# Side-chain changes in a nanobody designed against a Roseburia glycosyltransferase

An isoleucine on a target helix lay at the centre of the binding site, offering a nonpolar surface between an arginine and a glutamate. The target was a glycosyltransferase family 2 protein from Roseburia, possibly a single domain of it, and the binder was a 116-residue nanobody. All structures and binding effects here were model predictions, and experiments might show otherwise.

Target sequence: MSEKVSVIVSVHNVAPFVAKCIESIGNQEYQNLEIILIDDGSTDNSGEICDVFAKKDNRIRVIHKRNAGVSAARNTGIEACTRDDICFVDGDDYVIPDYVRKLFLLQ

Starting nanobody: EVQLVESGGGLVQAGGSLGLSCSASGLVSSILETGWYRQAPGKQREFVARIVRSGRTIYADTVKGRFTISRDNAKNTVYLQMNSLKPEDTAVYYCSSISDDGRTYWGQGTLVTVSS

In silico complex, binder last:
Amino acid sequence: MSEKVSVIVSVHNVAPFVAKCIESIGNQEYQNLEIILIDDGSTDNSGEICDVFAKKDNRIRVIHKRNAGVSAARNTGIEACTRDDICFVDGDDYVIPDYVRKLFLLQ
Amino acid sequence: EVQLVESGGGLVQAGGSLGLSCSASGLVSSILETGWYRQAPGKQREFVARIVRSGRTIYADTVKGRFTISRDNAKNTVYLQMNSLKPEDTAVYYCSSISDDGRTYWGQGTLVTVSS
Repeated sequence: MSEKVSVIVSVHNVAPFVAKCIESIGNQEYQNLEIILIDDGSTDNSGEICDVFAKKDNRIRVIHKRNAGVSAARNTGIEACTRDDICFVDGDDYVIPDYVRKLFLLQ
Repeated sequence: EVQLVESGGGLVQAGGSLGLSCSASGLVSSILETGWYRQAPGKQREFVARIVRSGRTIYADTVKGRFTISRDNAKNTVYLQMNSLKPEDTAVYYCSSISDDGRTYWGQGTLVTVSS
């Protein structure tokens, strides 16, 4: 069975890390993804970096919002997502190439 | 932490209807969404439906038009109304909730058997 997955990324002041984070998600073995980047009121270049990636990959959407913390950012992502399954990735982290497959397709 | 308890499973004939309930307790204010998954013997668990805080709903293509998810916030309970049931809907149905800590919580499941 083929399930569509939404990946919600919380982003706040993680400019040194966020490009690697987004690349690791975009390069997943499982490619049928909706990628939602929630820029939670970043004051560094995090938001701009997110926008650059959204122009390069049509699976990526960016939502810019006022800073309200990770709980609110995750909720914003949940409200916006459209796919069957959801997972969260923090913007200062990255994921291995089979992360989505292991979470949802091997369960 | 959140605890989930499903109820309402049972045996029903094809074409029939059945309502499931998922009662949440614990830190229910942390819940971002609640959903239903199902797993038939020897098969992978599959998404059925979910409802987010705003009340927006998402359904798997296989159940659209037949199943309805709803929520009663006063009772901390999410419902799955299943109509026009088919034998292929036979499965253990699990309630799940995603919390704002990023964790997913699961109930123990309730069995639905649809006979032909």

Residues were numbered sequentially along each chain, without an antibody numbering scheme. The central isoleucine was the target's Ile78, in a helical stretch that also carried Ser71, Arg74, Asn75 and Glu79. A loop from Cys81 to Asp84 led into a strand bearing Asp85, Ile86 and Phe88. The binder's CDR1 lay against the helix, CDR2 reached Glu79 and the loop, and CDR3 touched both helix and strand. Each trial was compared with the baseline, the best design up to that point.

## Trial 1: R50L/D100E

Bearing R50L/D100E, the binder was predicted to bind far less strongly. In the baseline, Arg50 in CDR2 hydrogen-bonded to the backbone of the target's Arg83 and Asp84 and rested on Ile86, while Asp100 in CDR3 hydrogen-bonded to the target's Ser71. Leucine has no side-chain donor, and glutamate carries its carboxylate farther out. Either change could explain why the variant had no reliable placement on the target.

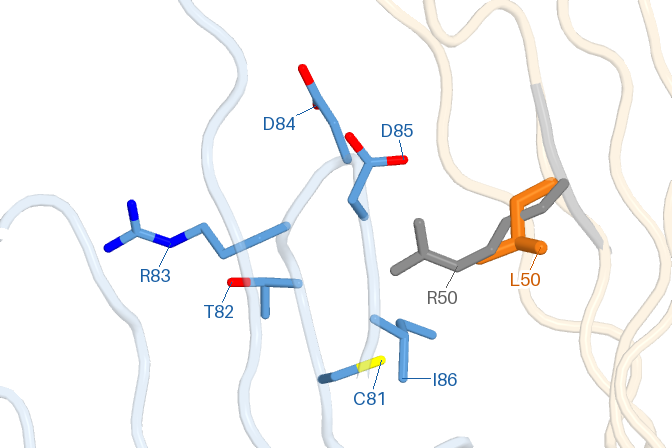
R50L overlaid on the baseline pose beside target Arg83, Asp84 and Ile86, with the old side chain gray, the new one orange and target residues blue. Throughout, dashed lines are the polar contacts of just the one model drawn; the description keeps to bonds found in a majority of the models.

## Trial 2: E33L/R56N

Here E33L/R56N raised predicted binding. Position 33 in CDR1 packed against the target's Ile78 both before and after, but leucine plausibly suited that nonpolar neighbour better than glutamate. In CDR2, Arg56 had hydrogen-bonded to the target backbone at Glu79 and Cys81, whereas Asn56 only grazed Glu79.

Elsewhere, the binder's Arg50 exchanged its backbone partner Asp84 for Cys81, its Ile58 settled against Thr82, and its Ile98 drew away from Ile78. Neither change could be credited separately, and both entered the baseline.

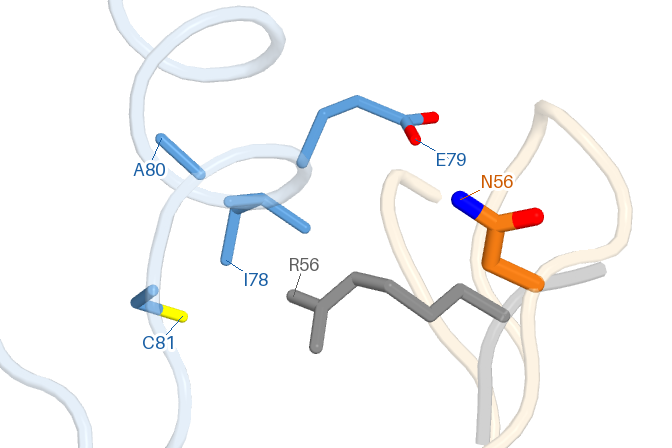
R56N beside target Ile78, Glu79 and Cys81.

## Trial 3: L32D/I98Y/G102Q

The L32D/I98Y/G102Q variant was a much weaker predicted binder than the baseline. Leu32 in CDR1 had lain across the target's Arg74, Asn75 and Ile78. In CDR3, Ile98 had covered the target's Ile86 and Phe88, with Gly102 at the margin. No dependable complex emerged, perhaps because the changes put a charge and bulkier polar groups onto a largely nonpolar patch.

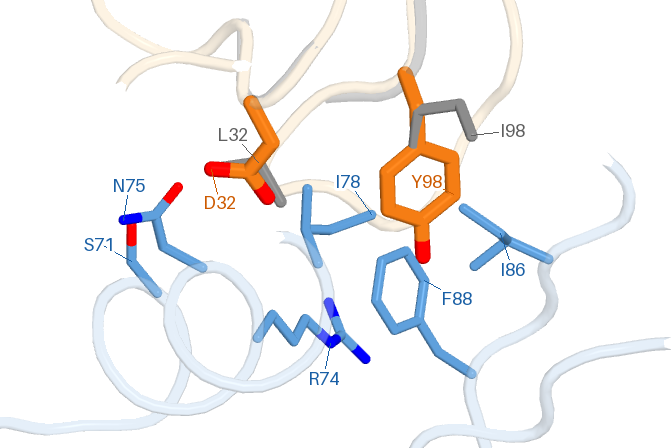
I98Y and L32D overlaid on the baseline pose near target Arg74, Ile78, Ile86 and Phe88.

## Trial 4: R53S/D100S

In the R53S/D100S variant, modelled recognition of the target was far poorer, and the binding position was uncertain. Arg53 in CDR2 had bonded to the target's Glu79 through its own backbone, which serine could also do, although the nearby positive charge was removed. At position 100, serine was shorter and uncharged, and may have been a poorer partner for the target's Ser71.

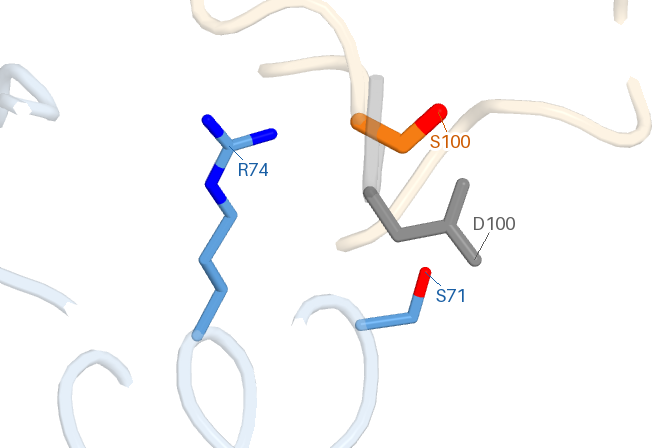
D100S beside target Ser71 and Arg74.

## Trial 5: L32G/S54T

L32G/S54T probably gave a much worse binder, as the prediction yielded no settled complex. Glycine removed the side chain that had covered the target helix around Ile78. Ser54 in CDR2 had hydrogen-bonded to the target's Glu79 through both backbone and side chain; threonine kept the hydroxyl but added a methyl group. Lost packing was the simpler explanation, although crowding at position 54 could not be excluded.

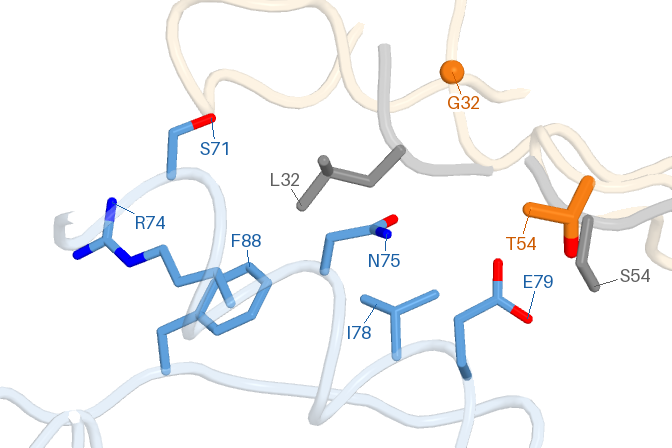
L32G and S54T overlaid on the baseline pose near target Arg74, Asn75, Ile78 and Glu79.

## Trial 6: R53Y/S54E

With R53Y/S54E, the binder was expected to hold the target far less strongly. Both original residues had hydrogen-bonded to the target's Glu79. The changes removed a positive charge and replaced a hydroxyl donor with a carboxylate facing that acid. Repulsion may explain why the variant could not be positioned with confidence.

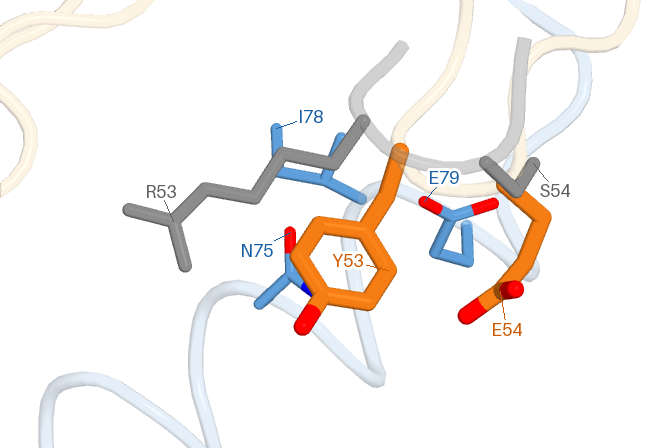
R53Y and S54E overlaid on the baseline pose near target Asn75, Ile78 and Glu79.

## Trial 7: R50W/D100L/D101S

R50W/D100L/D101S sharply lowered predicted binding and left the orientation unresolved. The binder's Arg50 had been bonding to the target backbone at Cys81 and Arg83, an arrangement that rigid tryptophan was unlikely to reproduce. Leu100 had no side-chain acceptor for the target's Ser71. The binder's Asp101 had made only slight contact with Arg74, so its replacement was a less obvious cause.

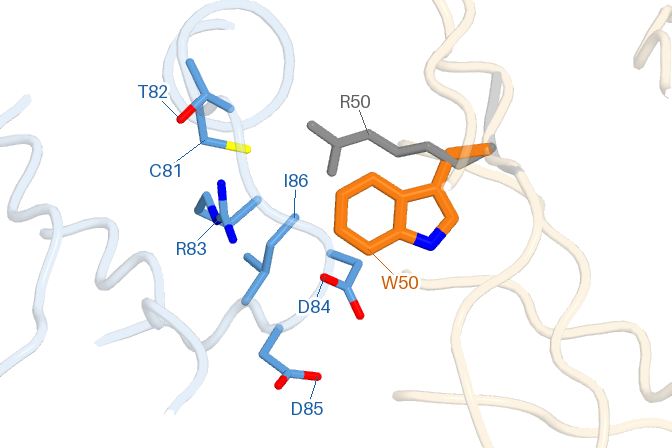
R50W overlaid on the baseline pose along the target segment from Cys81 to Ile86.

## Trial 8: N56K/I58K

The N56K/I58K variant was a far stronger binder than the baseline in the prediction. Where Asn56 had only brushed the target's Glu79, Lys56 hydrogen-bonded to its backbone. Ile58, also in CDR2, had simply rested on the target's Thr82. Lys58 lay along Thr82, Arg83 and Asp84, hydrogen-bonded to the Thr82 backbone and formed a salt bridge with Asp84.

The binder's Tyr37, in the framework, also gained a hydrogen bond to Asp85, and its Arg50 switched back from Cys81 to Asp84. Long, positively charged donors appeared to suit this stretch of backbone carbonyls and acidic side chains. Both lysines were carried forward.

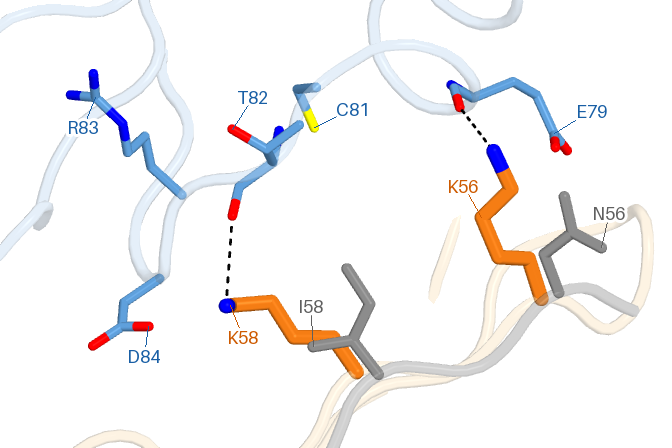
I58K and N56K beside target Glu79, Thr82, Arg83 and Asp84.

## Trial 9: L33R/R50F/S99E

For L33R/R50F/S99E, computed recognition was poorer than in the baseline. The binder's Phe50 scarcely reached the target's Arg83 and Asp84, whose backbone Arg50 had bonded. Its Arg33 kept the packing on Ile78 and added a hydrogen bond to the Asp84 backbone, possibly making up part of that loss. Position 99 in CDR3 stayed at the edge of the target's Phe88.

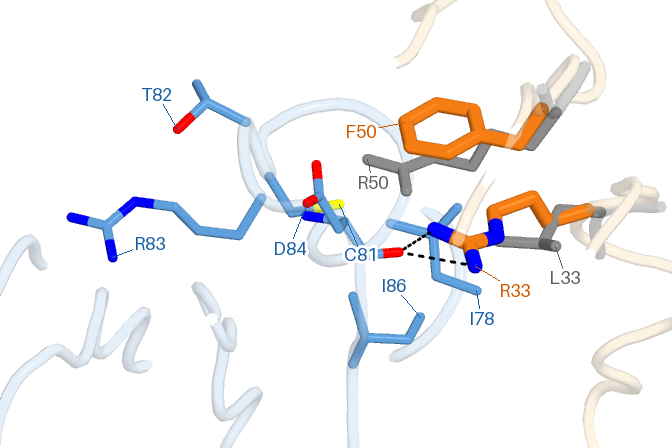
L33R and R50F near target Ile78, Arg83 and Asp84.

## Trial 10: T34I/I98M/S99A

T34I/I98M/S99A was judged by the prediction to be a better binder. Position 34 in CDR1 had no lasting target contact in either form, and position 99 still only skimmed the target's Phe88. The binder's Met98 kept the packing on Ile86 and Phe88 but lost the Ile78 contact that Ile98 had by then regained. The contacts did not explain the gain. All three changes joined the baseline.

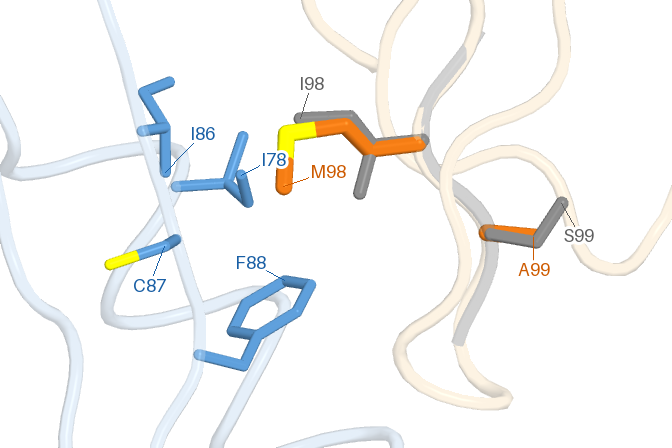
I98M and S99A near target Ile78, Ile86 and Phe88.

## Trial 11: K56R/K58I/M98I

Carrying K56R/K58I/M98I, the binder bound less strongly in the model. Its Arg56 added a hydrogen bond to the target's Cys81 backbone, and its Ile98 touched Ile78 again. Ile58, however, kept only the packing on Thr82, giving up the lysine's backbone bond and its salt bridge to Asp84. That loss seemed to outweigh the added contacts.

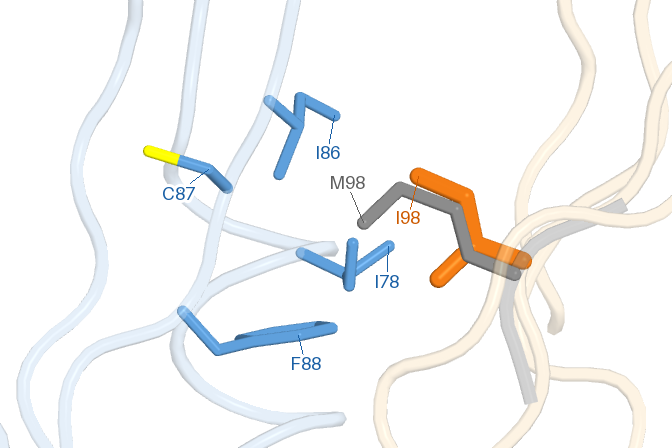
M98I beside target Ile78, Ile86 and Phe88.

## Trial 12: R50Y/K58V

Here R50Y/K58V greatly reduced predicted binding, and no trustworthy arrangement was found. The binder's Arg50 and Lys58 had together bonded the target backbone from Thr82 to Asp84. Neither replacement was charged, and valine could offer no side-chain hydrogen bond, which probably left the loop poorly matched.

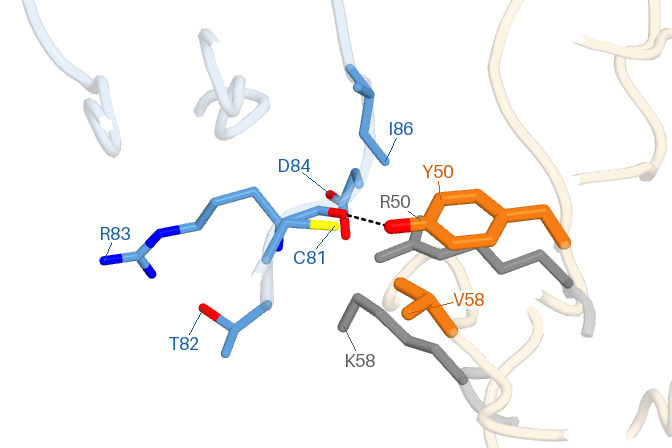
R50Y and K58V beside target Thr82, Arg83, Asp84 and Ile86.

## Trial 13: L32A/G102E

The L32A/G102E variant was modelled as a much weaker binder, without a well-defined position. The binder's Leu32 had spanned the target's Arg74, Asn75, Ile78 and Phe88, a surface too broad for alanine. Glu102 added bulk and charge where glycine had just touched Arg74 and Phe88. As with aspartate and glycine at position 32, lost packing was a plausible cause, though not an isolated one.

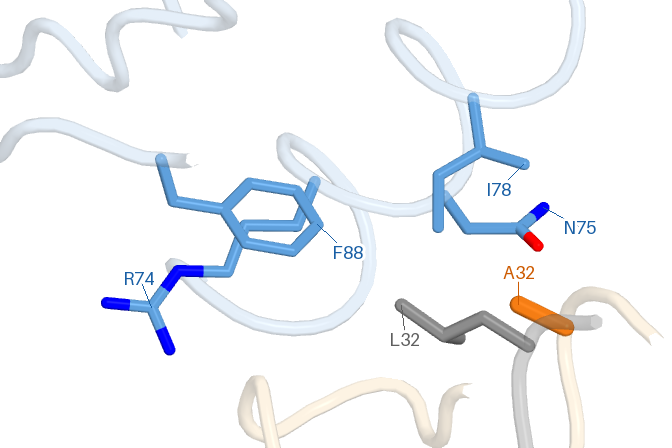
L32A near target Arg74, Asn75, Ile78 and Phe88.

## Trial 14: V52F/S54D/D101Y

With V52F/S54D/D101Y, predicted recognition fell far below the baseline, and the binding mode was uncertain. Val52 in CDR2 had fitted against the target's Ile78 and Glu79, where phenylalanine may have been too large. Asp54 placed an acid opposite Glu79, as Glu54 had in trial 6. Tyr101 replaced a residue with little target contact.

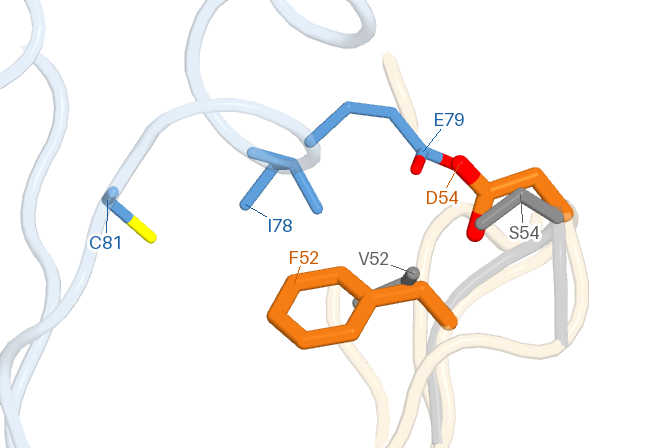
V52F and S54D overlaid on the baseline pose near target Ile78, Glu79 and Cys81.

## Trial 15: D100S/G102I

D100S/G102I was expected to be a far worse binder. The binder's Ser100 still lay against the target's Ser71 and kept its own backbone bond to Arg74, but the side-chain hydrogen bond to Ser71 was gone. Ile102 packed on Arg74 and Phe88 more fully than glycine had. The extra packing either failed to compensate or itself strained CDR3.

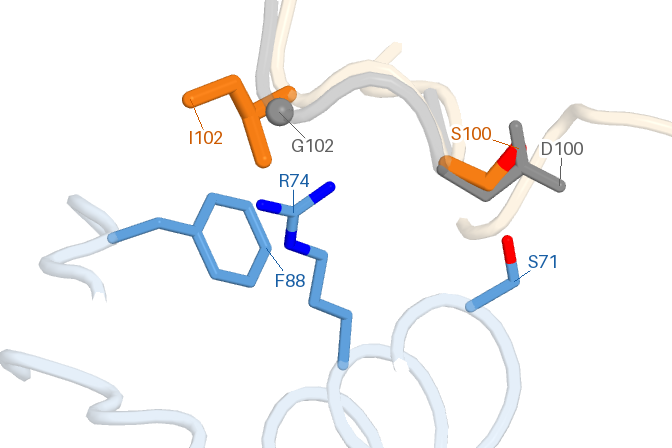
D100S and G102I near target Ser71, Arg74 and Phe88.

## Trial 16: A99G/D100Y

Bearing A99G/D100Y, the binder had much lower predicted affinity. Position 99 remained marginal, and Tyr100 touched the target's Ser71 without the aspartate's hydrogen bond. Farther away, the binder's Arg53 lost its bond to Glu79 and its Lys58 lost the bond to the Thr82 backbone. This suggested that a disturbance in CDR3 could shift the seating of CDR2.

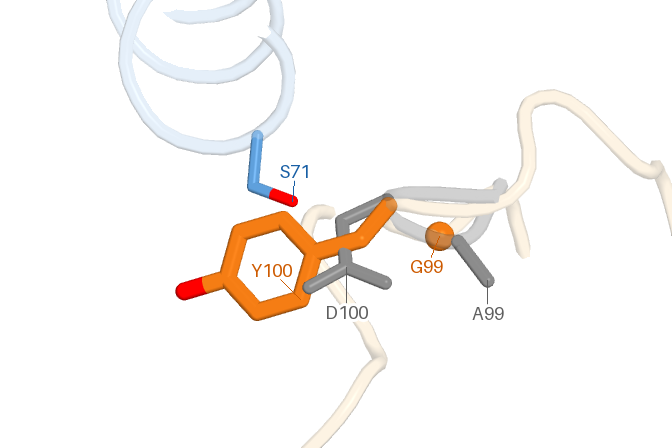
D100Y and A99G near target Ser71.

## Trial 17: D100N/G102N

D100N/G102N lowered computed binding by a large margin. The binder's Asn100 was nearly the shape of aspartate, yet it too lost the hydrogen bond to the target's Ser71, suggesting that the carboxylate mattered. Asn102 packed on Arg74 and Phe88, and the binder's Arg53 again parted from Glu79. The enlargement of position 102 may have shared in the loss.

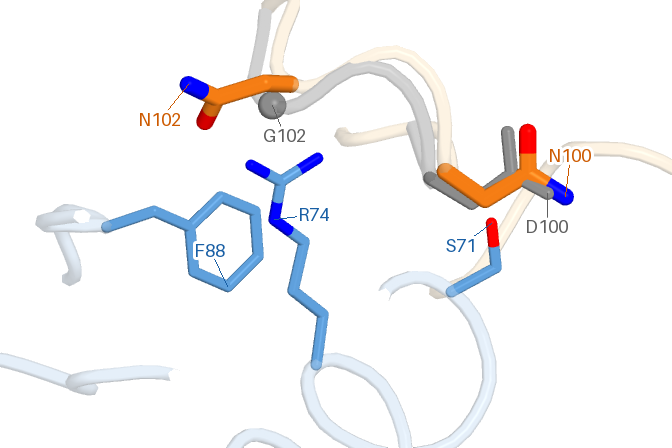
D100N and G102N near target Ser71, Arg74 and Phe88.

## Trial 18: R50V/M98F/D100Y

The R50V/M98F/D100Y variant was a far weaker predicted binder and could not be placed reliably. Valine removed Arg50's bonds to the target loop, phenylalanine put a rigid ring where Met98 had fitted against the target's Ile86 and Phe88, and tyrosine replaced the acceptor for Ser71. The separate costs could not be resolved.

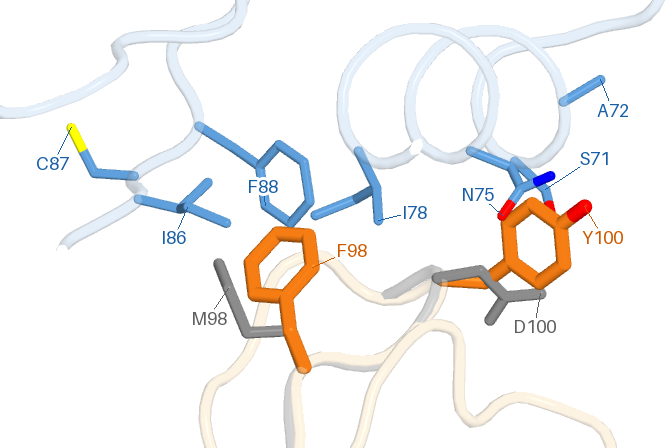
M98F and D100Y overlaid on the baseline pose near target Ser71, Ile78, Ile86 and Phe88.

## Trial 19: K56R/K58I

In the K56R/K58I variant, predicted recognition was poorer than in the baseline. The binder's Arg56 bonded to the target backbone at both Glu79 and Cys81, but Ile58 made only glancing contact with Cys81 and Thr82. Because Met98 was retained, this pair was enough to cause a decline like that of trial 11. The lost Lys58 contacts were the likelier reason.

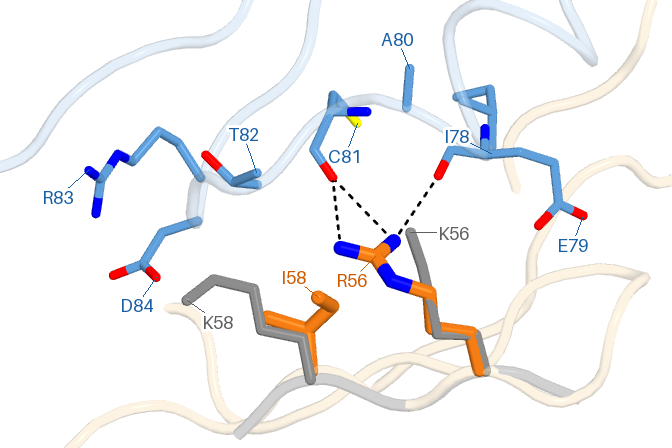
K58I and K56R near target Glu79, Cys81, Thr82 and Asp84.

## The resulting design

The best design overall came from trial 10 and differed from the start by E33L/T34I/R56K/I58K/I98M/S99A. It was predicted to bind far better than the starting nanobody, with a confidently modelled interface.

Final nanobody: EVQLVESGGGLVQAGGSLGLSCSASGLVSSILLIGWYRQAPGKQREFVARIVRSGKTKYADTVKGRFTISRDNAKNTVYLQMNSLKPEDTAVYYCSSMADDGRTYWGQGTLVTVSS

Its framework also contributed: Tyr37 hydrogen-bonded to the target's Asp85 and the Asp84 backbone, Phe47 rested on Asp84, and Gln44 bonded to the Leu105 backbone. The binder's Asp61 lay near the target's Glu3, a pairing of like charges that no trial tested.

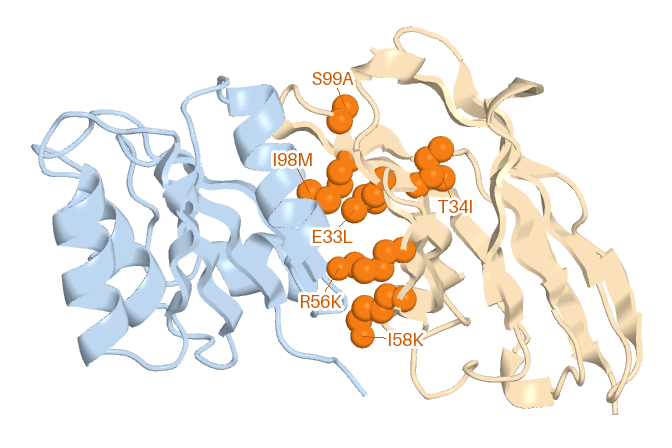
The final complex, with the target pale blue, the binder pale orange and side chains that differ from the start as orange spheres.

## What the predictions favored at this site

Every trial combined changes, so preferences at single positions remained inferences. Along the target's Glu79 to Asp84 stretch, the predictions favored long, positively charged donors: Arg50 for the loop backbone, Lys56 for the Glu79 backbone, and Lys58 for Thr82 and Asp84. Over the target's Ile78, Ile86 and Phe88, they favored medium-sized nonpolar side chains, namely Leu32, Leu33, Val52 and Met98. They also favored keeping the binder's Ser54 as a small donor to Glu79, beside Arg53, and its Asp100 as the acceptor for Ser71.

The predictions disfavored designs with nonpolar or aromatic residues at binder position 50, nonpolar residues at 58, a small or acidic residue at 32, or an acid at 54. The same held for aromatic rings at 52 or 98, side chains added at Gly102, and every tested replacement of Asp100, including the closely related glutamate and asparagine.